The binder covered a patch of short helices and loops on the gamma subunit of dissimilatory sulfite reductase from Bilophila. That surface mixed exposed lysines and an arginine with nonpolar side chains and stretches of accessible backbone. Every complex described here was modeled, and every binding outcome is a prediction from those models, not a measurement.

Target sequence: MAEVTYKGKTFEVDEDGFLLKFDEWCPEWLEYVKESEGITDLNEDHQKILDFLQDYYRKNGIAPMVRILSKNTGYKLKEVYELFPSGPGKGACKMAGLPKPTGCV

Starting antibody Fv: VH: EVQLVESGGGLVQPGGSLRLSCAASGYTFTSSIMNWVRQAPGKGLEWVGWIDTFTGVTTYAADFKRRFTFSLDTSKSTAYLQMNSLRAEDTAVYYCAKAATKDYDIQVVLDVWGQGTLVTVSS VL: DIQLTQSPSSLSASVGDRVTITCSASQDISFLLNWYQQKPGKAPKVLIYFANNLQSGVPSRFSGSGSGTDFTLTISSLQPEDFATYYCQQVWDIPDTFGQGTKVEIK

Co-folded model of the target and the binder:
């Protein structure tokens, strides 16, 4: 467990920098991850994906499979990877404040 | 260890039906997309489609949408492929293959495959 | 649909040879290409994912390169156990598609 401080706010993160407590997500978290990922501007397409991830997580308690993200948002996999340079996990799920998505072994 | 075991293959006449099973073990069944891939004798690999084992949402390659149906029994950690209106060209080894679950960004990688089950469609 | 064309369709080589197999996509698929090995009578297994990442447990003599439309799988020093058919797979867009395969035979 580690901590990140950004603009006076402290966040508990896992060893890969994912937010440990989804309920602590706030705009400062989004800005922190956006800057650390080198994304210049979030647009409507980014926001649709982030909203879907958060809504899905609230309902189900897990992140959607990446194929489900693509199918339900209408963005092709290529578009998801283009929108989030660090990928749908380290980029999109992290920005959405989801805990690190894993399939458990 | 993670294992996938297909079963249910066999000889069937044209127009017939067959249900294949893919029994999964060694991981959380509902944590991964299950794919079906087939290989006709002496030919290459052909993607049939996938099913999300958490939601039951399916996607099929266009050639299979009308004749093939995926389903699940999560209490048995088993995925099914129902094949109807079988044709000679459906003769193939059928594999189930799971998407990687260790890293979300590689969930489109088929990291574990079953050994396959042979379906022969012949009169 | 995205077509993947592998070259050559088959080859024979001696133990110790450097072997290269190419996969050409009908459109830009960025880095979203995987390589699988299939030995006779066995299921495929993943060797390389996302063009150049070696799967855990795969010998380091295997490597991948390329992006966009042209990709290469290389075996730096062919071993007897590398007799197999190799397939590329794109996961850029549905439906997922595979190349037609390249059969590698040991002389």
């Amino acid at each position: 467990m580690a901590e990140v401080t950004y603009k006076g706010k402290t966040f508990e993160v896992d060893e890969d920098g994912f937010l440990l407590k989804f309920d602590e997500w706030c705009p400062e978290w989004l800005e922190y991850v956006k800057e650390s990922e080198g994304i210049t501007d979030l647009n409507e397409d980014h926001q649709k994906i982030l909203d879907f991830l958060q809504d899905y997580y609230r309902k189900n308690g897990i992140a959607p499979m990446v194929r489900i993200l693509s199918k339900n948002t209408g963005y092709k996999l290529k578009e998801v990877y283009e929108l989030f340079p660090s990928g749908p996990g380290k980029g999109a799920c992290k920005m959405a404040g989801l805990p690190k998505p894993t399939g458990c072994v | 260890e993670v294992q996938l075991v297909e079963s249910g293959g066999g000889l069937v006449q044209p127009g017939g039906s067959l249900r294949l099973s893919c029994a999964a073990s060694g991981y959380t069944f509902t944590s991964s997309i299950m794919n079906w891939v087939r290989q006709a004798p002496g030919k290459g690999l052909e993607w049939v489609g996938w099913i999300d084992t958490f939601t039951g949402v399916t996607t099929y390659a266009a050639d299979f949408k009308r004749r093939f149906t995926f389903s699940l029994d999560t209490s048995k950690s088993t995925a099914y492929l129902q094949m109807n209106s079988l044709r000679a060209e459906d003769t193939a080894v059928y594999y189930c293959a799971k998407a990687a679950t260790k890293d979300y960004d590689i969930q489109v990688v088929l990291d574990v495959w079953g050994q396959g089950t042979l379906v022969t469609v012949s009169s | 649909d995205i077509q993947l064309t592998q070259s050559p369709s088959s080859l024979s080589a001696s133990v110790g040879d450097r072997v290269t197999i190419t996969c050409s996509a009908s459109q830009d698929i960025s880095f979203l290409l995987n390589w699988y090995q299939q030995k006779p009578g066995k299921a495929p297994k993943v060797l390389i994912y996302f063009a150049n990442n070696l799967q855990s447990g795969v010998p380091s003599r295997f490597s991948g390169s390329g992006s966009g439309t042209d990709f290469t799988l290389t075996i730096s020093s062919l071993q007897p156990e590398d007799f197999a058919t190799y397939y590329c797979q794109q996961v850029w867009d549905i439906p997922d598609t595979f190349g037609q395969g390249t059969k590698v035979e040991i002389k």

HC and LC denote the binder's heavy and light chains, each numbered sequentially. At the start, HC CDR-H3 lay against target P64 to V66 and G87 to K90, CDR-H2 covered target N60, I62, I68 and K71, and the LC faced target R67, K76, K78 and Y81. Each variant was made from, and compared with, the best design so far, called the baseline.

## Variant 1: LC F50V

LC F50, in CDR-L2, only grazed target Y81. Modeling F50V suggested poorer binding. The valine made no stable target contact, and HC V108 lost its packing against target R67. The larger ring may have helped support the neighboring CDR-H3 loop. The mutation was dropped.

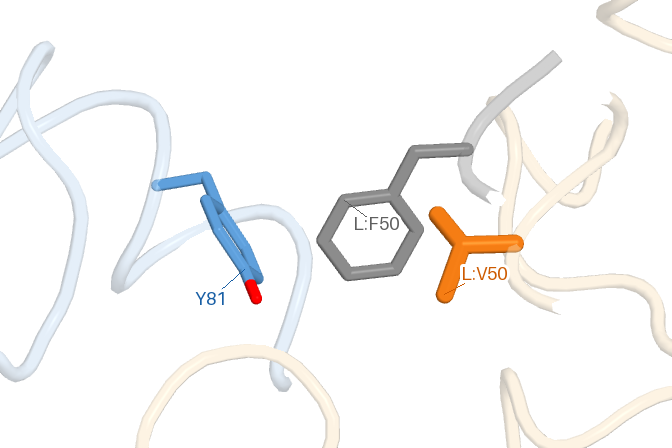
LC F50V beside target Y81, with the old side chain in gray, the new one in orange and the target in blue. The close-ups each come from a single predicted structure, whose polar contacts are dashed; the text follows the consensus of the predictions, so the two can differ.

## Variant 2: LC D96F

LC D96, in CDR-L3, formed a salt bridge with target R67. The D96F variant was predicted to be a far weaker binder than the baseline. No reliable pose emerged, but replacing a carboxylate with a bulky ring plausibly deprived the arginine of its charge partner and crowded it. The aspartate stayed.

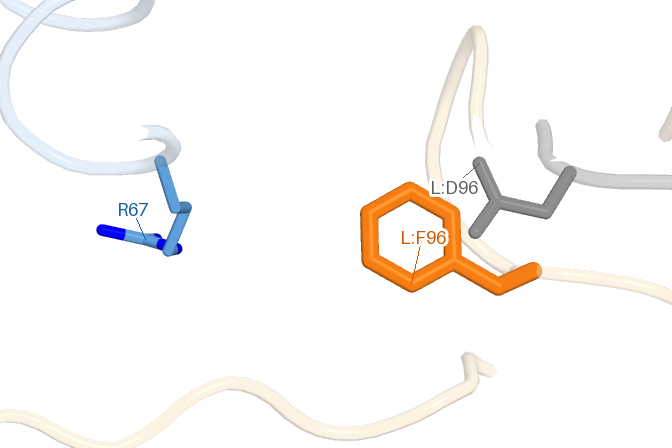
LC D96F and target R67.

## Variant 3: HC Y104W

HC Y104, in CDR-H3, sat in a pocket lined by target P64, M65, V66, P88, G89, C93 and P101, and hydrogen-bonded to the P64 backbone. Per the model, binding after Y104W moved downward.

Tryptophan kept the hydrogen bond and reached target L53 and L69, but lost M65, while HC D103 and D105 let go of target K90. The larger ring probably fit only by disturbing the loop around it. Tyrosine was retained.

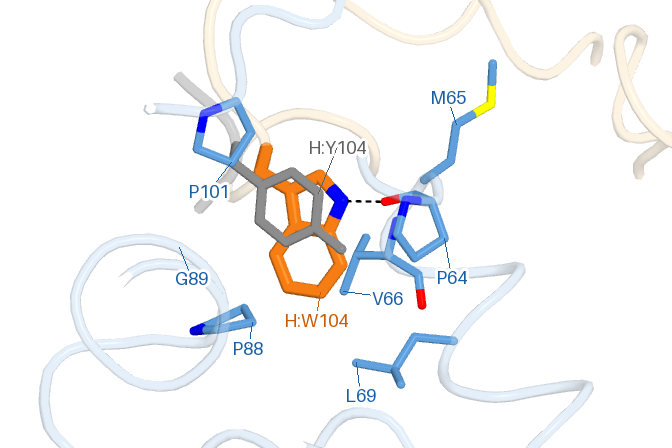
HC Y104W among target P64, M65, V66, L69, P88, G89 and P101.

## Variant 4: HC S31T, LC F31D and LC D96E

HC S31 touched target G103 and hydrogen-bonded to its backbone, LC F31 packed against target Y81, and LC D96 paired with target R67. Carrying S31T, F31D and D96E, the binder was predicted to be weaker than the baseline.

The pose shifted. LC E96 kept the salt bridge and the LC V91 backbone gained a hydrogen bond to target R67, but LC D31 merely brushed target K76 to K78. Neither HC T31 nor HC T101 held target G103 any longer. Losing the aromatic contact with Y81 may have mattered, though no single mutation can be blamed. None was kept.

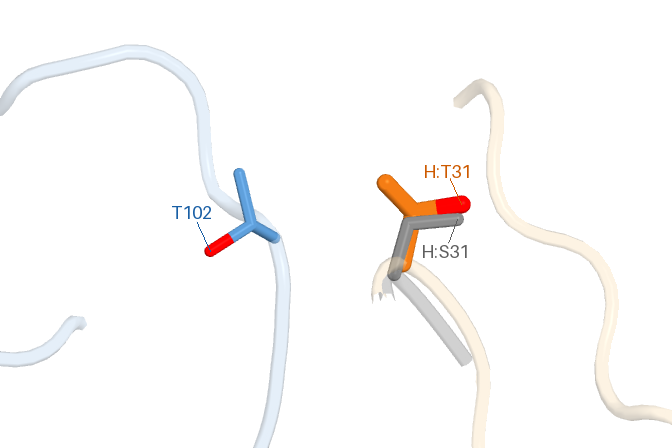
HC S31T near target T102, with the previous binder overlaid on the new pose.

## Variant 5: HC T55N, HC V108T and LC L32E

HC T55 lightly touched target Y56 and I68, HC V108 packed against target R67, and LC L32 against target Y81. The model said that T55N, V108T and L32E together weakened the interface.

HC N55 gained a hydrogen bond to target Y56, HC T108 stayed on R67, and LC E32 moved over to target L77. Placing a charge against leucine may have cost more than the new bond returned, but the three effects cannot be separated. The baseline stood.

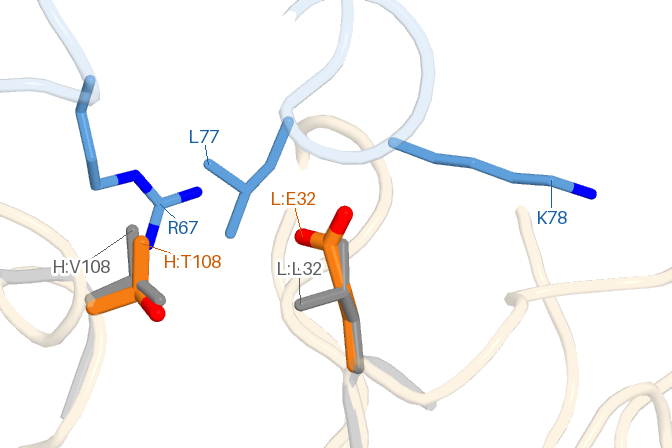
LC L32E and HC V108T with target R67, L77 and K78, the previous binder overlaid on the new pose.

## Variant 6: HC T30L

HC T30, in CDR-H1, had only a glancing contact with target M65. The predicted outcome of T30L was no real change in binding. Leucine found no lasting partner, so its extra nonpolar surface apparently had nothing to bury against. It was not adopted.

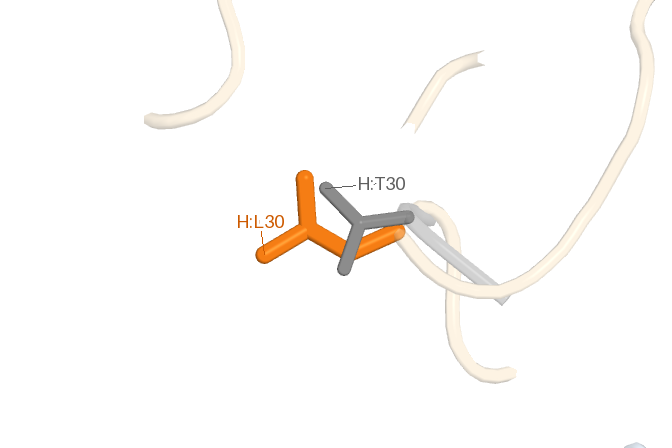
HC T30L, with no target residue near enough to draw.

## Variant 7: HC D103E

HC D103, in CDR-H3, made a salt bridge with target K90. Modeling D103E suggested essentially unchanged binding.

The glutamate had no steady contact, and HC D105 also lost its bonds to K90, while HC V108 picked up target L77. Exposed salt bridges compete with water, and these seemed to be worth little. Their loss alone was therefore unlikely to explain the Y104W result. The baseline kept D103.

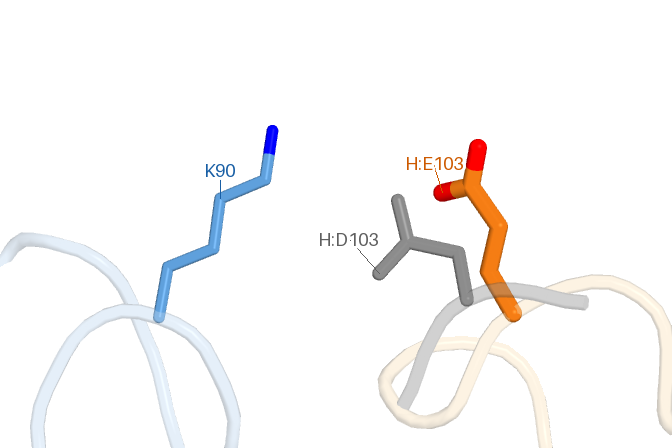
HC D103E and target K90.

## Variant 8: HC W50P

HC W50, in CDR-H2, lay against target R67 and I68. The W50P variant was predicted to bind more weakly than the baseline.

Proline touched target M65 instead, and HC D52, F54 and V57 lost contacts with target I68, N60 and K71, respectively. A new contact between HC W47 and target R67 evidently did not compensate. Proline lacks the broad face of tryptophan and constrains the backbone, which probably unsettled the loop. It was discarded.

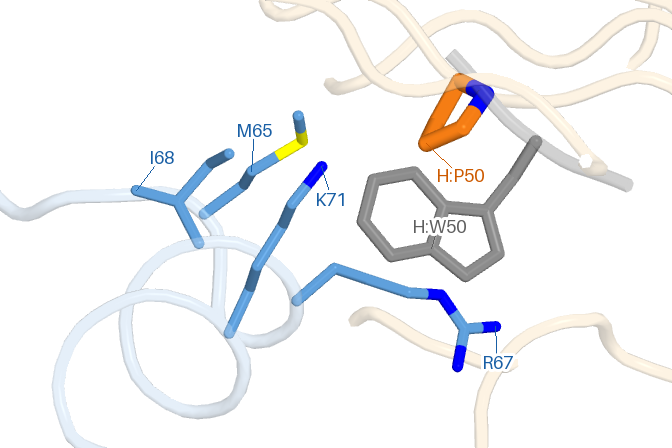
HC W50P with target M65, R67, I68 and K71.

## Variant 9: HC Q107D

HC Q107, in CDR-H3, packed against target M65 and V66 and hydrogen-bonded to the V66 backbone. In the model, binding fell after Q107D.

Aspartate kept its contacts with V66 but lost M65, and other CDR-H3 bonds to target G103 and K90 disappeared. A shorter, charged side chain likely suited this nonpolar spot less well than a neutral amide. Glutamine remained.

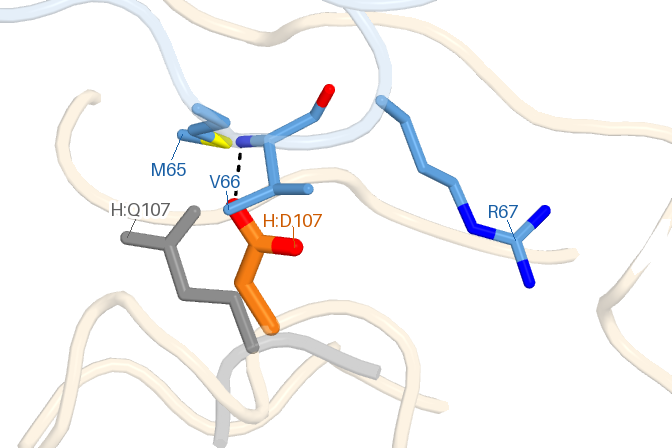
HC Q107D with target M65, V66 and R67.

## Variant 10: HC T28I, HC D105P and LC F50G

HC T28 barely reached target C104, and LC F50 grazed target Y81. HC D105 packed against target G87 and P88, hydrogen-bonded to Y81 and the G89 and K90 backbone, and paired with the K90 charge. With T28I, D105P and F50G, the binder was expected to be far weaker than the baseline.

The model found no convincing pose. D105P is a natural suspect, since proline has neither a carboxylate nor a backbone NH, but shrinking LC F50 had already looked costly on its own. All three were dropped.

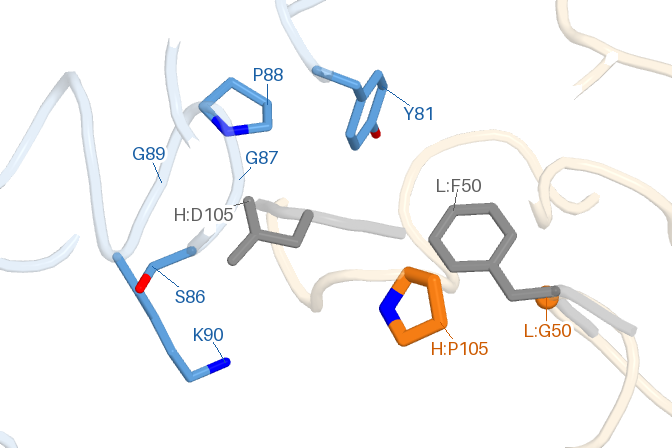
HC D105P and LC F50G overlaid on the earlier pose, with target Y81 and S86 to K90.

## Variant 11: LC V91A

LC V91, in CDR-L3, made faint contact with target R67 and L77. The model indicated that V91A strengthened the interface.

Alanine still only brushed R67, but its neighbor LC W92 now packed against target L77. Trimming the branched side chain may have let the loop settle closer, an indirect benefit. This variant became the baseline.

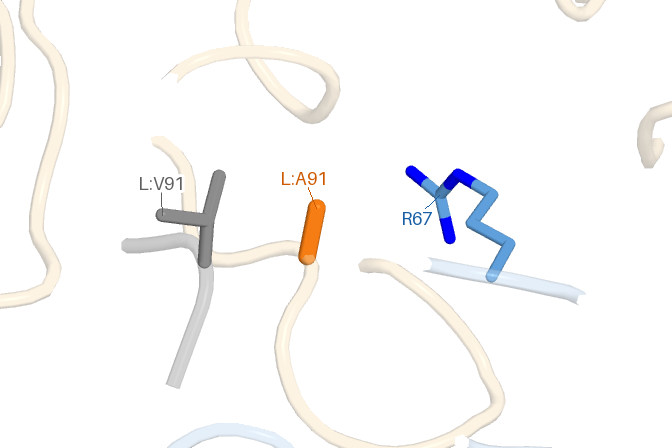
LC V91A and target R67.

## Variant 12: HC D103I, LC I29R and LC D93L

HC D103 had paired with target K90, LC I29 lightly touched target K78, and LC D93 had formed a salt bridge with target K76. The predicted outcome of D103I, I29R and D93L was a large loss of binding.

There was no dependable pose to inspect. Removing two acids and adding an arginine opposite a lysine-rich surface could have been electrostatically unfavorable, and LC I29 may also have supported its own loop. The baseline remained the V91A design.

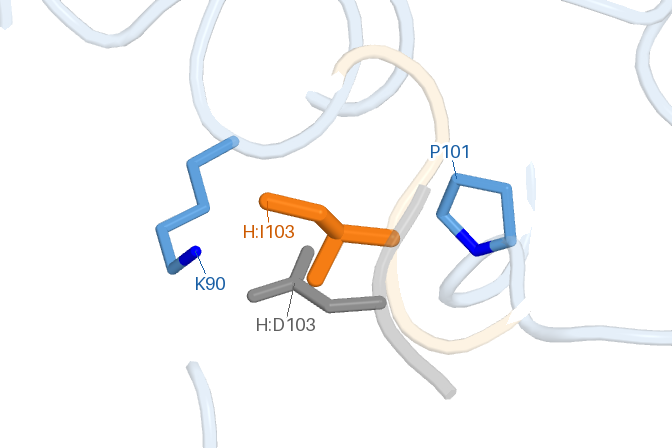
HC D103I overlaid on the earlier pose, with target K90 and P101.

## Variant 13: HC N35Q, HC F54R and LC A91E

HC N35 and LC A91 both sat at the fringe of target R67, while HC F54 packed against target N60 and I62. Modeling N35Q, F54R and A91E together suggested much poorer binding.

The complex could not be placed with confidence. Two longer side chains may have crowded R67, even though one offered an opposite charge, and the remaining mutation removed an aromatic contact. Their shares are unknown, and none was carried forward.

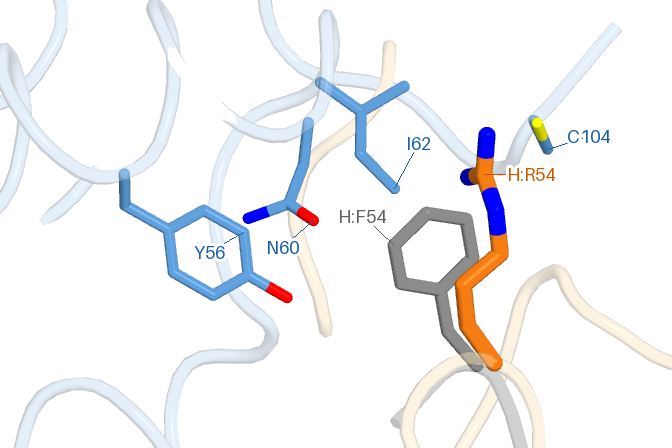
HC F54R overlaid on the earlier pose, with target Y56, N60, I62 and C104.

## Variant 14: LC L32F

In the baseline, LC L32 in CDR-L1 packed against target K78 and Y81. The L32F variant was predicted to be a weaker binder.

Phenylalanine contacted target L77 and Y81, while LC W92 lost the L77 contact that had arrived with V91A. The two rings may have competed for the same space. Leucine stayed in the baseline.

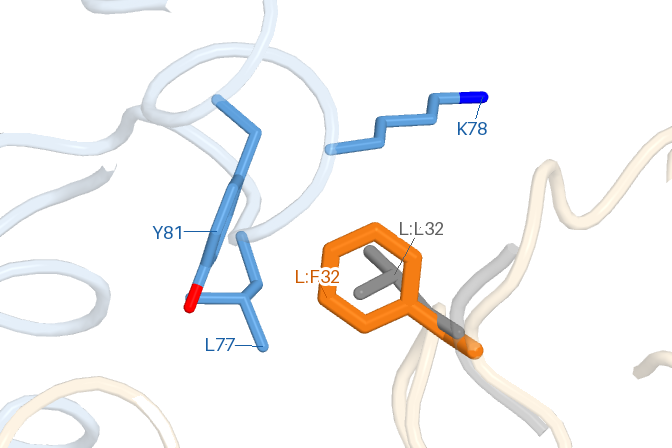
LC L32F with target L77, K78 and Y81.

## Variant 15: HC S31K

HC S31, in CDR-H1, rested against target G103. Per the model, binding after S31K moved neither up nor down to any real degree.

Lysine only skimmed target I62 and M65, while HC Y104 added a contact with target A63 and LC L32 with target L77. This edge position probably left room for a long side chain to reach solvent. The mutation was not kept.

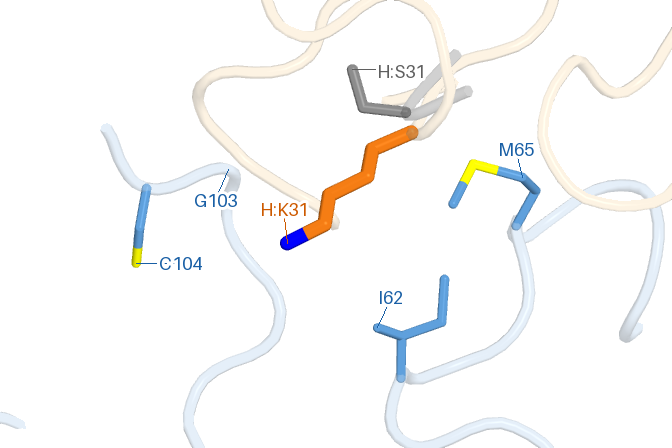
HC S31K with target I62, M65, G103 and C104.

## Variant 16: HC F54I

HC F54, in CDR-H2, packed against target N60 and I62. Carrying F54I, the binder was predicted to be far weaker than the baseline.

Isoleucine kept I62 and traded N60 for M65. That modest exchange does not explain the size of the drop, though it suggests that the site needed a flat ring more than hydrophobicity alone. The baseline was unchanged.

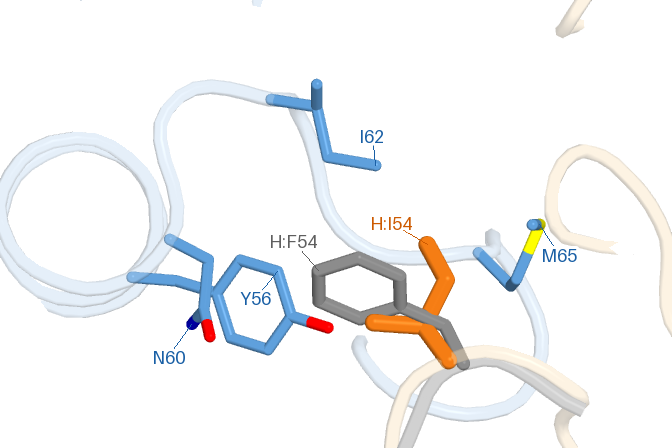
HC F54I with target Y56, N60, I62 and M65.

## Variant 17: HC F54Y, LC L32F and LC W92D

HC F54 lay against target N60 and I62, LC L32 against target K78 and Y81, and LC W92 against target L77. The model said that F54Y, L32F and W92D together strengthened the interface.

HC Y54 hydrogen-bonded to the target N60 backbone and packed against I62 and V105. LC F32 covered target L77, K78 and Y81. LC D92 nestled against target K76 and K78 and hydrogen-bonded to the L77 and K78 backbone, at the start of a helix, where an acid is often welcome. The LC A91 backbone gained a bond to target R67, while LC D93 lost its salt bridge to target K76.

Since L32F alone had been unfavorable, removing the tryptophan may have made room for its ring, but neither F54Y nor W92D was tested separately. All three mutations were kept.

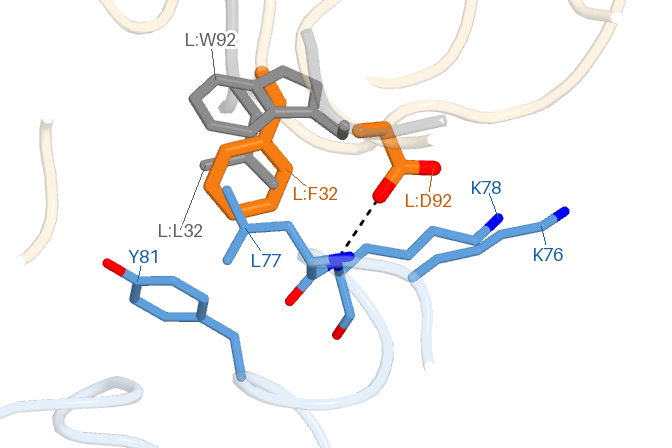
LC W92D and LC L32F with target K76, L77, K78 and Y81.

## What the target favored

The best design combined HC F54Y with LC L32F, V91A and W92D. It had a confidently modeled interface and was predicted to bind far better than the start.

Final Fv: VH: EVQLVESGGGLVQPGGSLRLSCAASGYTFTSSIMNWVRQAPGKGLEWVGWIDTYTGVTTYAADFKRRFTFSLDTSKSTAYLQMNSLRAEDTAVYYCAKAATKDYDIQVVLDVWGQGTLVTVSS VL: DIQLTQSPSSLSASVGDRVTITCSASQDISFFLNWYQQKPGKAPKVLIYFANNLQSGVPSRFSGSGSGTDFTLTISSLQPEDFATYYCQQADDIPDTFGQGTKVEIK

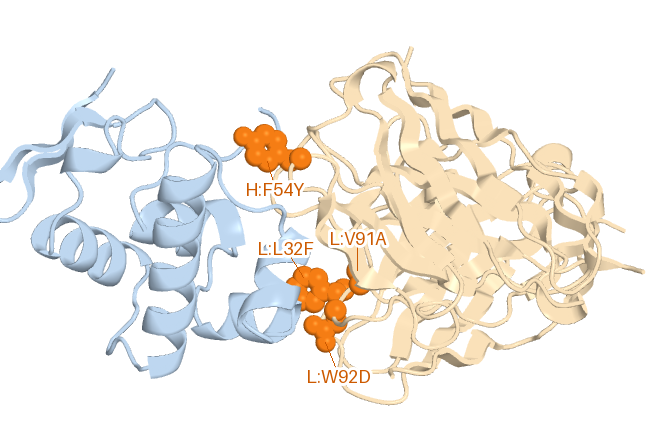
The final complex, with the target in pale blue, the binder in pale orange and the side chains changed from the start as orange spheres.

The predictions favored aromatics of the right size on the HC: tyrosine at 104 in the pocket around target P64 and P88, tryptophan at 50 over target R67 and I68, and phenylalanine or tyrosine at 54 by target N60 and I62. Neutral HC Q107 suited target M65 and V66, and HC D105 held the G89 backbone throughout the retained designs.

On the LC, they favored an acid at 96 for target R67, a small residue at 91 and the existing ring at 50. Aspartate at 92 and phenylalanine at 32 fit target K76 to Y81, though only as a package that included HC F54Y.

HC 30 and 31 tolerated the single changes tried, and the salt bridges to target K90 looked dispensable. The models argued against leaving target R67 without its acid, enlarging HC 104, replacing the interface rings with smaller nonaromatic residues, and adding bulk at LC 32 while LC W92 remained beside it.